# Reading an antibody interface on a Paracoccaceae monooxygenase-family protein

The target is an antibiotic biosynthesis monooxygenase family protein from Paracoccaceae; the sequence used here may be one domain of it. The binder is an antibody Fv, made of a VH and a VL domain. Residues are numbered sequentially along each chain, not by an antibody scheme.

Target sequence: MIIRIFRAGIAPDRAAEFETFLRETALPLVRDQDGCLSVHGGVPLEGAETTEFCVVMVWRDEDALRAFAGDDWHQPHILPEEEGLVLTRALHHYRSTDSVLL

Starting Fv (VH and VL): VH: QVHLVQSGSELKKPGASVKVSCKASGYNIAYKKTKWVRQAPGQGLEWMGWILPAIGRSAYAQGFTGRFVFSLDTSVDTAFLEISSLKTEDTGIYYCATGEMVEVDGDELNLKRKEVWGRGTLVTVSS VL: QSVLTQPPSASGTPGQSVNISCSGSSSIIGDNDVYWYQQLPGTAPKLLIYRDNKRASGVPDRFSGSKSDTSASLAISGLRSEDEADYYCATIDYKRNTMLFGGGTKLTVL

Computed backbone of the complex, before any changes:
């Protein structure tokens, strides 16, 4: 399994708008993909060390991820609706060591 | 609530072009995969590829990388398949479909998936 | 010739069970997700089984899927006349970003 973590820095005055985008657009898009096993959106906790939102994805394997993301899968994929909202982006990938699905 | 409505049958001569339409209702076509499938007369299903506008990506199966073009007009939620330089072997029914969508029924513990298919467009190519 | 092999036909009587087989290599079946489609005469295909053994929305529990390394099977219990259709197995080939269909099985309910 492949863990894919997207993080986005959002100005606090745009946080509600970005949360709506995640809930209504980005998460349903990823959730519908072949080979996507799970997707979770994260909102920064009040008073937390970061203002970043996250999207945590688990993909069946690298082939499934590359079928979705393309050859440039190490780069963040930017949806048109997020232009002007996102100040910073980070994207990281991990091979799962052990997973327990409850 | 999700529907795909395809354009009517087409009769064409070899060398012509055709553009099959697939109008989506109940969702924004920009954010879901549109898949295309061909079925020649009396034959099985043949997968052609997909398009997903939101991420700017498409893929074509082997054998469909030349004369076949997927496109969309998101302002009217309509996907298109264009076939150029038609050959008699292009005769068949062309289906559009969604990818595997999550459908939540009245029991959240029973999340299920479905695909929505258009009824197909018959394209006949003969001299 | 399909890389997924199905019998061209199958038959059963109302109330009985039938299995429709789908054979291929481990790289096509074992390594990938298997899907099953029903196509009633003159209609579009309908998804029955996704990701090897999960029933699609609205599909009765008398339809079930199973998979081994080189084969998949669609089981239909309690056969009804309305089950008379063509049945296709399919796999998603993630490496080539494509779907592979079997040749189809015509099910007759006698």
């Amino acid at each position: 399994m492949i863990i894919r973590i997207f993080r986005a820095g959002i100005a606090p005055d745009r946080a509600a708008e970005f949360e709506t985008f995640l809930r209504e657009t980005a998460l349903p898009l990823v959730r519908d993909q072949d080979g996507c096993l799970s997707v979770h959106g994260g909102v920064p906790l009040e008073g937390a060390e970061t203002t970043e939102f996250c999207v945590v994805m688990v993909w069946r394997d690298e082939d499934a991820l590359r079928a979705f993301a393309g050859d440039d899968w190490h780069q963040p994929h930017i949806l048109p609706e997020e232009e002007g909202l996102v100040l910073t982006r980070a994207l990281h990938h991990y091979r799962s060591t052990d997973s327990v699905l409850l | 609530q999700v529907h795909l409505v395809q354009s009517g049958s087409e009769l064409k001569k070899p060398g012509a072009s055709v553009k099959v339409s697939c109008k989506a209702s109940g969702y924004n076509i920009a954010y879901k995969k549109t898949k295309w499938v061909r079925q020649a007369p009396g034959q099985g299903l043949e997968w052609m590829g997909w398009i997903l506008p939101a991420i700017g990506r498409s893929a074509y199966a082997q054998g469909f990388t030349g004369r076949f073009v997927f496109s969309l007009d998101t302002s009217v939620d309509t996907a298109f398949l264009e076939i150029s330089s038609l050959k008699t072997e292009d005769t068949g029914i062309y289906y559009c479909a969604t990818g595997e969508m999550v459908e939540v029924d009245g029991d959240e513990l029973n999340l299920k998936r479905k695909e929505v298919w258009g009824r197909g467009t018959l394209v006949t190519v003969s001299s | 010739q399909s890389v997924l092999t199905q019998p061209p036909s199958a038959s059963g009587t109302p109330g009985q069970s039938v299995n429709i087989s789908c054979s291929g290599s481990s790289s096509i079946i074992g390594d990938n997700d298997v899907y099953w489609y029903q196509q009633l005469p003159g209609t579009a295909p309908k998804l029955l089984i996704y990701r090897d053994n999960k029933r699609a929305s609205g599909v009765p529990d008398r339809f079930s899927g199973s998979k081994s390394d080189t084969s998949a099977s669609l089981a239909i219990s309690g056969l009804r006349s309305e089950d008379e259709a063509d049945y296709y197995c399919a796999t998603i080939d993630y490496k080539r970003n494509t779907m592979l269909f079997g040749g189809g099985t015509k099910l007759t309910v006698l």

The site on the target mixes charge with patches of greasy surface. Helical residues Thr25, Leu29, Arg31 and Asp32 run into a loop of Gln33, Asp34, Gly35 and Cys36. Beside them lie Arg60, the helical stretch from Asp63 to Ala69, and His77, Leu79 and Glu81. The binder therefore meets acidic residues, two exposed arginines and a hydrophobic area around Phe68.

The structures and the outcomes below were all calculated from a structural model and never measured; the effects are likely, but remain unverified. Each variant was compared with the baseline, meaning the best design up to that point, and replaced it only if it was predicted to bind more tightly.

## 1. VL Asp33→Lys

This single swap in CDR-L1 was predicted to bind more weakly, so the baseline stayed as it was. In the baseline, VL Asp33 packed against target Arg60 and formed a salt bridge with it. Lys33 made no lasting contact with the target. The likely reason is charge: lysine and Arg60 are both positive, so an attraction was replaced by a repulsion. Elsewhere, VH Lys33 gave up its salt bridge with target Asp34 and hydrogen-bonded to target Gln33 instead.

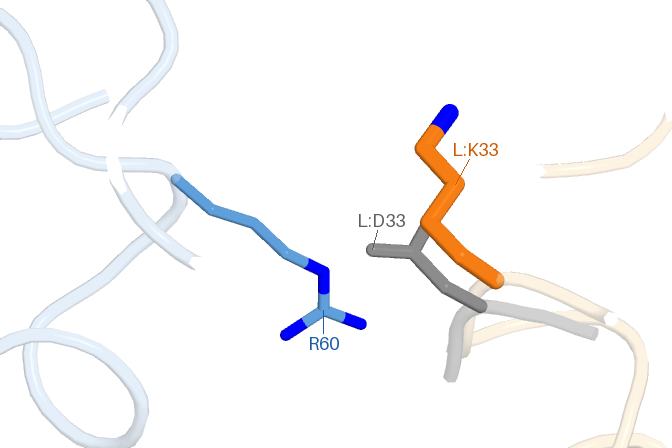
The VL Asp33→Lys swap beside target Arg60, with the old side chain in gray, the new one in orange and the target residue in blue. Each close-up shows one of several predicted models, with close polar atoms joined by dashes; a bond that most other predictions lack is treated as absent in the text.

## 2. VH Tyr31→Asn / VL Asp31→Trp / VL Tyr94→His

With these three swaps together, binding was predicted to be far weaker, and the baseline was kept. VH Tyr31, in CDR-H1, had packed on target Thr25 and Glu81 and hydrogen-bonded to Glu81. VL Asp31 had used its backbone to hydrogen-bond to Arg60. VL Tyr94, in CDR-L3, had spread over Asp34, Gly35, Arg60, Asp63 and Ala64, with a side-chain hydrogen bond to the backbone of Gly35. The model gave no dependable placement for the variant, so its new contacts cannot be read. Histidine is smaller than tyrosine and may have covered less of that surface, but the three effects cannot be separated.

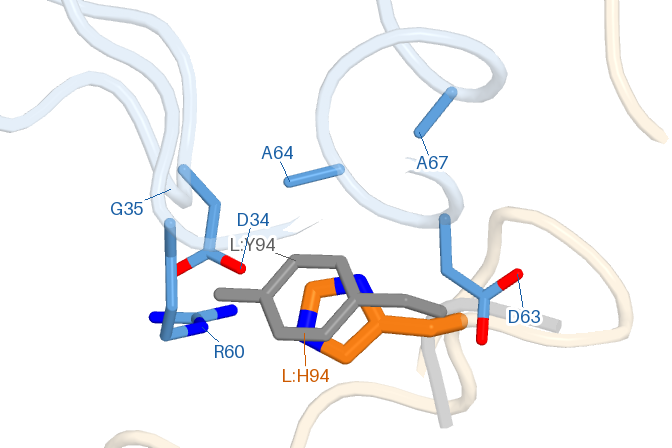
The VL Tyr94→His swap, with target residues Asp34, Gly35, Arg60, Asp63, Ala64 and Ala67.

## 3. VH Gly56→Asp

This CDR-H2 swap was predicted to leave binding essentially unchanged, and the baseline carried on. Neither Gly56 nor Asp56 held a steady contact with the target. An added negative charge that touches nothing on the target would be expected to matter little, which fits the flat result.

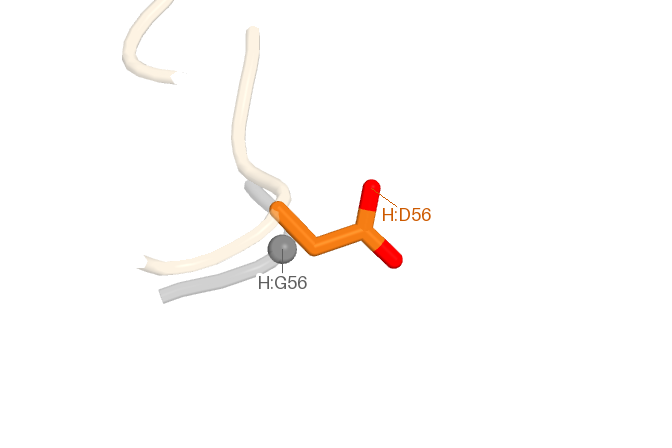
The VH Gly56→Asp swap, where no target residue is close enough to be drawn.

## 4. VH Lys33→Pro

The predicted result was a large loss of binding, and the baseline did not change. VH Lys33, in CDR-H1, had formed a salt bridge with target Asp34. Proline has no positive charge to offer that acidic residue, which probably contributed to the loss. The variant's pose was too uncertain to show what Pro33 touched, if anything.

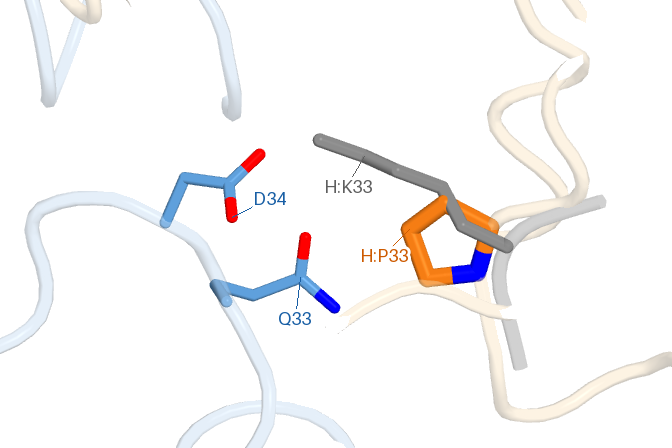
The VH Lys33→Pro swap, with the variant laid onto the earlier design's pose, near target Gln33 and Asp34.

## 5. VH Ala54→Thr / VH Ile55→Leu / VL Lys95→Arg

This variant was predicted to bind more weakly than the baseline, which was retained. Ala54 had only grazed the target; Thr54 packed on Leu29 and made a backbone hydrogen bond to His77. Ile55 had packed on Phe68 and His77, and Leu55 kept both while adding Leu29. In CDR-L3, Arg95 packed on Asp63 just as Lys95 had. The one recorded loss was the packing of VH Arg57 on target Ala69. The contacts at the swapped positions looked as good or better, so they do not explain the weaker prediction, and no single swap can be blamed.

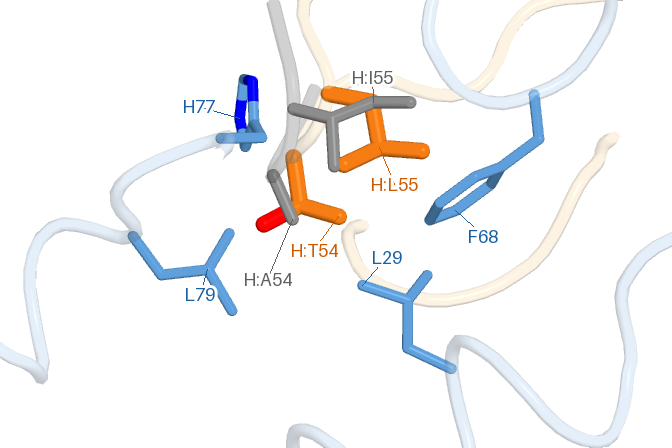
The VH Ile55→Leu and Ala54→Thr swaps, with target Leu29, Phe68, His77 and Leu79.

## 6. VH Arg57→Phe / VH Glu100→Asp / VL Asn32→Ile

Together these swaps were predicted to weaken binding greatly, leaving the baseline in place. VH Arg57, in CDR-H2, had used its side chain to hydrogen-bond to the backbone of target Ala67 and Phe68, while packing on Phe68 and Ala69. VH Glu100, in CDR-H3, had sat near target Asp34, a like charge, and VL Asn32 had lain at the edge of Arg60. No reliable pose emerged for the variant. A phenylalanine side chain cannot form the hydrogen bonds that Arg57 made, a plausible part of the loss, though the other two swaps may have contributed.

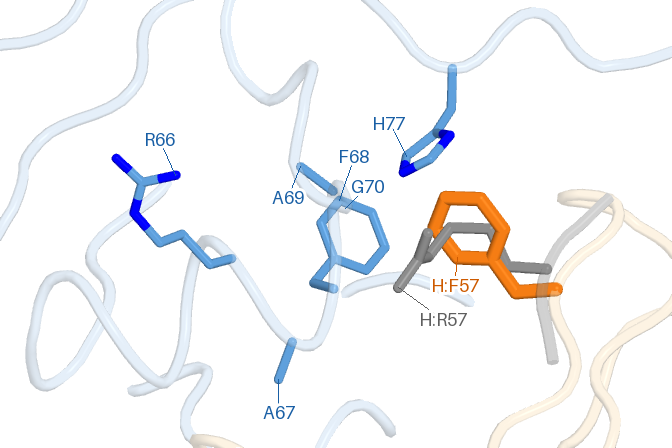
The VH Arg57→Phe swap, with target Arg66, Ala67, Phe68, Ala69, Gly70 and His77.

## 7. VH Glu100→Met

This single swap was predicted to bind more tightly, and it became the new baseline. Glu100 had placed a negative charge close to target Asp34. Met100 came only marginally near Asp32, so the gain probably owes more to removing a repulsion than to any new contact of its own. The surrounding loop also shifted its contacts: VH Met101 took over from Val102 in packing on target Arg31 and in the backbone hydrogen bond to Asp32, and Arg57 added packing on Gly70. VH Lys33 lost its salt bridge with Asp34.

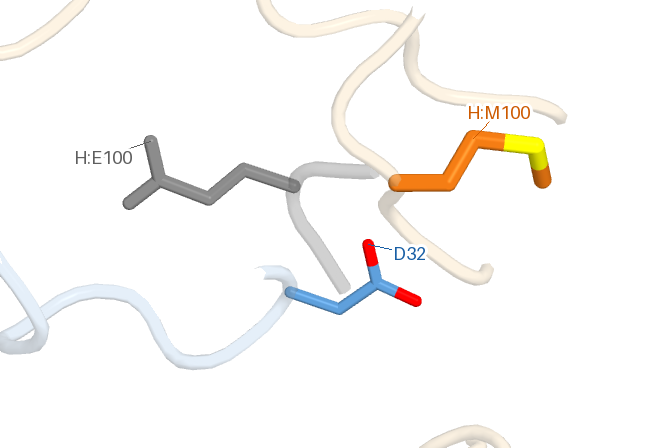
The VH Glu100→Met swap, with the old binder laid onto the new pose, near target Asp32.

## 8. VH Ile29→Val

The Ile29→Val variant was predicted to bind more weakly, so the Met100 design remained the baseline. Residue 29, in CDR-H1, held no steady contact with the target before or after. The changes lay elsewhere: VH Lys35 lost a salt bridge with target Asp34, and Met101 lost its contacts with Arg31 and Asp32. Val102 packed on Arg31 instead, and VH Arg113 hydrogen-bonded to the backbone of Arg31. Valine is slightly smaller than isoleucine, so a small change in support for the loop is possible, but the contacts do not prove it.

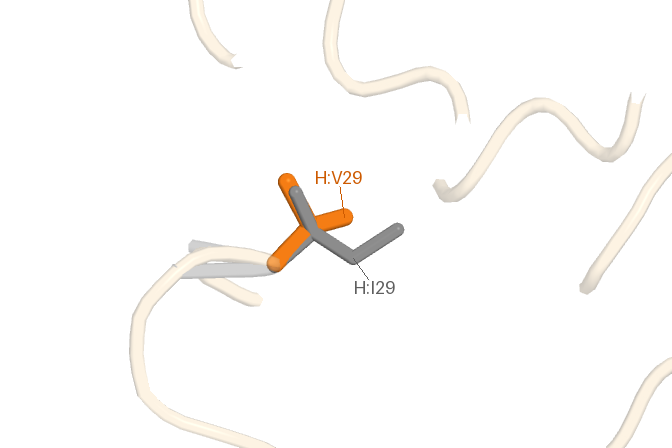
The VH Ile29→Val swap, where no target residue is close enough to be drawn.

## 9. VH Arg57→Thr / VL Tyr35→Ser / VL Arg51→Glu

Binding was predicted to fall sharply with this trio, and the baseline was unchanged. All three original side chains had been working. VH Arg57 hydrogen-bonded to the backbone of target Ala67 and Phe68 and packed on Phe68, Ala69 and Gly70; VL Tyr35 hydrogen-bonded to Asp34; VL Arg51 hydrogen-bonded to the backbone of Cys36. Their replacements held no steady contact. Threonine and serine are much shorter than the residues they replaced, which probably left those partners out of reach. The share of each swap remains unknown.

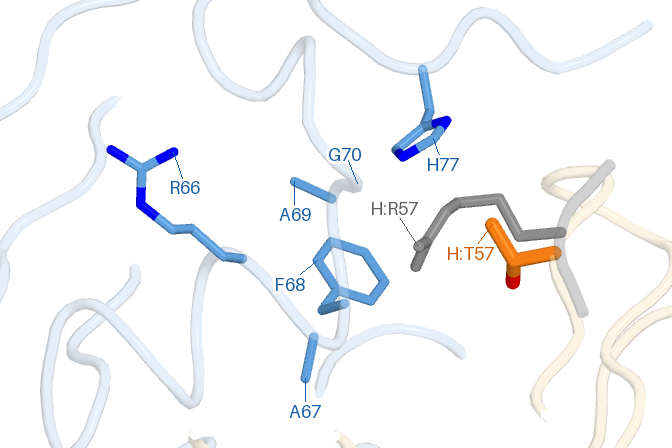
The VH Arg57→Thr swap, with target Arg66, Ala67, Phe68, Ala69, Gly70 and His77.

## 10. VH Tyr31→Arg / VH Gly99→Ser / VL Ile92→Val

This combination was predicted to bind about as well as the baseline, so it was not carried forward. Arg31 replaced tyrosine's packing and hydrogen bond at Glu81 with a salt bridge, and kept packing on Thr25 while adding a hydrogen bond to it. Opposite charges at Glu81 may have made up for the lost aromatic ring. Ser99, like Gly99, came only slightly near Asp32, while Val92 made less of target Asp34 than Ile92 had. Small gains and losses elsewhere, including the loss of VH Arg57's packing on Phe68, fit a level result.

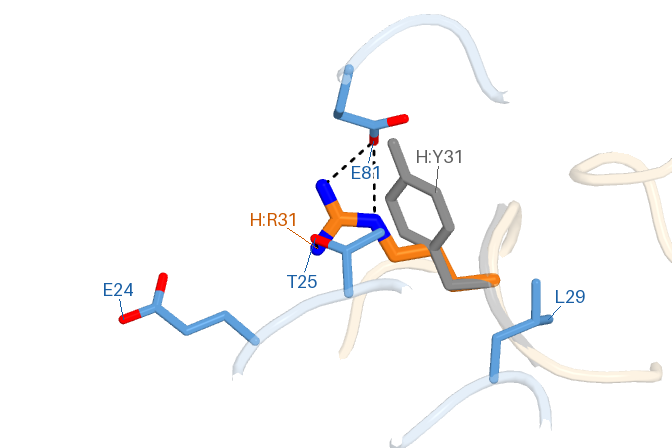
The VH Tyr31→Arg swap, with target Glu24, Thr25, Leu29 and Glu81.

## 11. VH Ile55→Leu

Tested alone on the current baseline, this swap was predicted to weaken binding, and the baseline held. Leu55 again packed on target Phe68 and His77 and gained Leu29. Yet VH Lys35 lost its salt bridge with Asp34, and Arg57 lost its packing on Phe68 and Gly70. Leucine and isoleucine are equally greasy but differently branched, so shape, not polarity, is the likelier issue. The extra contact with Leu29 evidently did not pay for the changes around it.

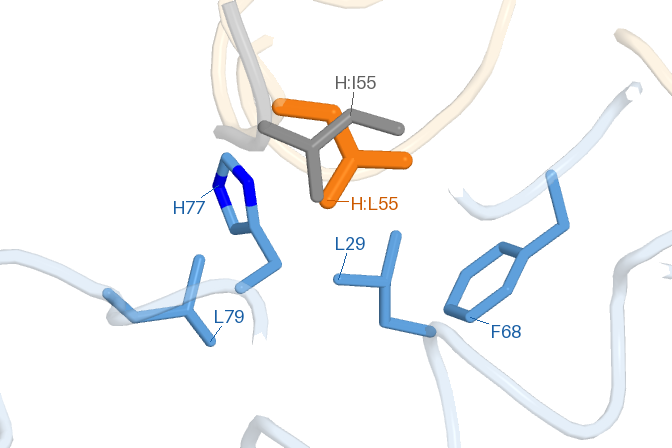
The VH Ile55→Leu swap, with target Leu29, Phe68, His77 and Leu79.

## 12. VH Lys32→Glu / VH Ile55→Glu / VL Asn32→Asp

The model predicted much weaker binding for this variant, and the baseline stayed. VH Lys32 had formed a salt bridge with target Asp32, Ile55 had packed on Phe68 and His77, and VL Asn32 had only skirted Arg60. The new pose could not be trusted in detail. Glutamate at VH 32 would bring a negative charge towards Asp32, a likely source of repulsion, but the three swaps were not separated.

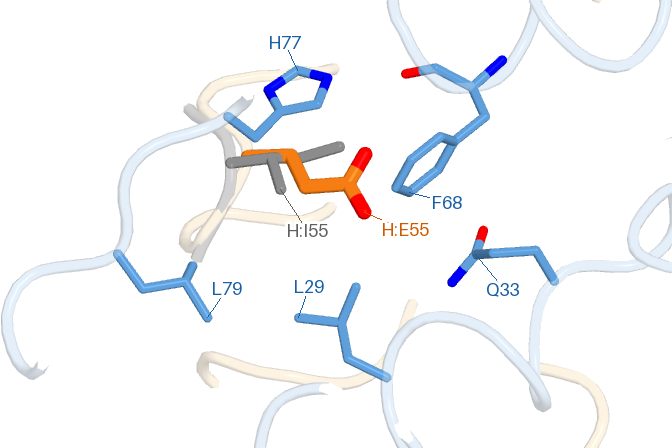
The VH Ile55→Glu swap, with the variant laid onto the earlier design's pose, near target Leu29, Gln33, Phe68, His77 and Leu79.

## 13. VH Gly99→Ser / VH Leu109→Asn / VL Ile92→Leu

This variant was predicted to bind more tightly and became the new baseline. The contacts changed little. Ser99 remained at the margin of target Asp32, residue 109 held no steady contact either way, and Leu92 packed on Asp34 as Ile92 had. The one recorded gain was VH Arg113 packing on Asp34. That contact is favorable in charge, but it does not show which swap brought the improvement.

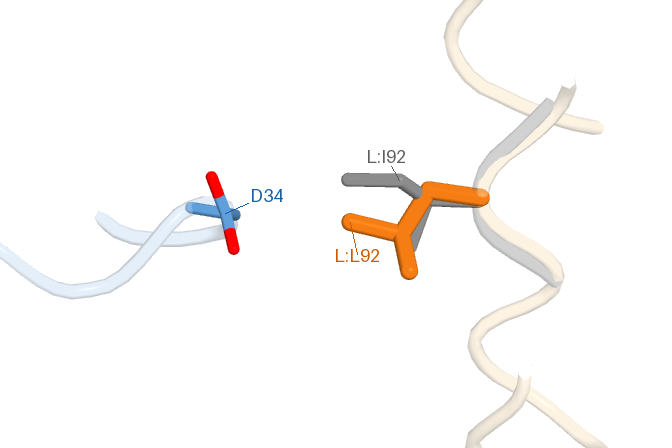
The VL Ile92→Leu swap, with target Asp34.

## 14. VH Ala54→Leu / VL Asp31→Gln / VL Asp33→Thr

These swaps were predicted to weaken binding, so the baseline was kept. Leu54 packed on target Leu29 and Leu79, where Ala54 had made only slight contact. Gln31 preserved the backbone hydrogen bond to Arg60. Thr33 still packed on Arg60 but, being uncharged, could not keep Asp33's salt bridge, a probable cost. VH Lys35 also lost its salt bridge with Asp34. The added greasy contact did not rescue the combination.

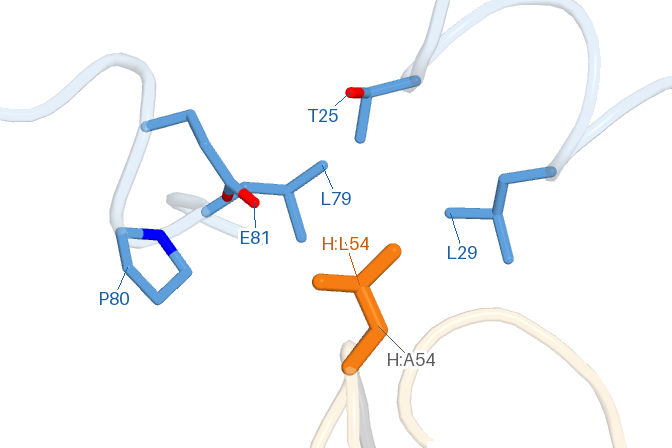
The VH Ala54→Leu swap, with target Thr25, Leu29, Leu79, Pro80 and Glu81.

## 15. VH Lys35→Tyr / VH Ala54→Met / VH Leu111→Asp

Here too the prediction was weaker binding, and the baseline did not move. Tyr35 replaced lysine's salt bridge to target Asp34 with a hydrogen bond, probably a poorer match for a charged partner. Met54 packed on Leu79 and Pro80. Leu111 had packed on target Arg31, whereas Asp111 hardly reached it, and VH Arg57 lost its packing on Gly70. The individual contributions cannot be told apart.

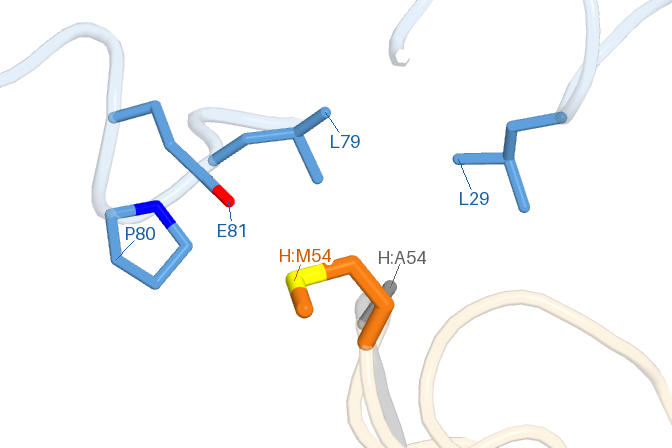
The VH Ala54→Met swap, with target Leu29, Leu79, Pro80 and Glu81.

## The final design

The best design overall was the one carrying VH Glu100→Met, Gly99→Ser and Leu109→Asn with VL Ile92→Leu. It was predicted to bind far more tightly than the starting Fv.

Final Fv (VH and VL): VH: QVHLVQSGSELKKPGASVKVSCKASGYNIAYKKTKWVRQAPGQGLEWMGWILPAIGRSAYAQGFTGRFVFSLDTSVDTAFLEISSLKTEDTGIYYCATSMMVEVDGDENNLKRKEVWGRGTLVTVSS VL: QSVLTQPPSASGTPGQSVNISCSGSSSIIGDNDVYWYQQLPGTAPKLLIYRDNKRASGVPDRFSGSKSDTSASLAISGLRSEDEADYYCATLDYKRNTMLFGGGTKLTVL

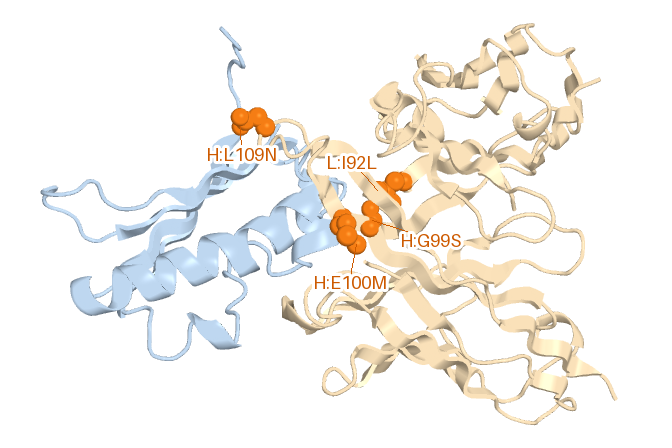
The whole final complex, with the target in pale blue, the binder in pale orange and the side chains that differ from the start as orange spheres.

## What this target wants from a binder

The predictions favor positive charge facing the target's acidic residues. In the final model, VH Lys32 pairs with Asp32, while VH Lys35 and Arg113 pair with Asp34. VH Lys33 also seems worth keeping, since proline there was predicted to be very costly, even though its own salt bridge is absent from the final model. Negative charge in this area is best avoided: replacing VH Glu100 with methionine was the clearest single gain.

At target Arg60 the preference reverses. VL Asp33 suits it, and lysine there was predicted to be worse.

VH Arg57 appears to be an anchor along Ala67 to Gly70. Both variants that replaced it fared far worse, though always with other swaps. VL Tyr94, Tyr35 and Arg51 also look worth preserving, with the same caution. VH Tyr31 may be more flexible, since arginine was tolerated in combination.

Near Phe68 and His77, the predictions favor isoleucine at VH 55, and leucine alone was worse. Larger residues at VH 54 gained contacts, yet appeared only in weaker combinations, so filling that spot is not a safe bet. VL 92 accepts a greasy side chain, with leucine part of the final design. Finally, VH Ile29 shows that a residue away from the target can still matter, and that more contacts do not by themselves mean tighter predicted binding.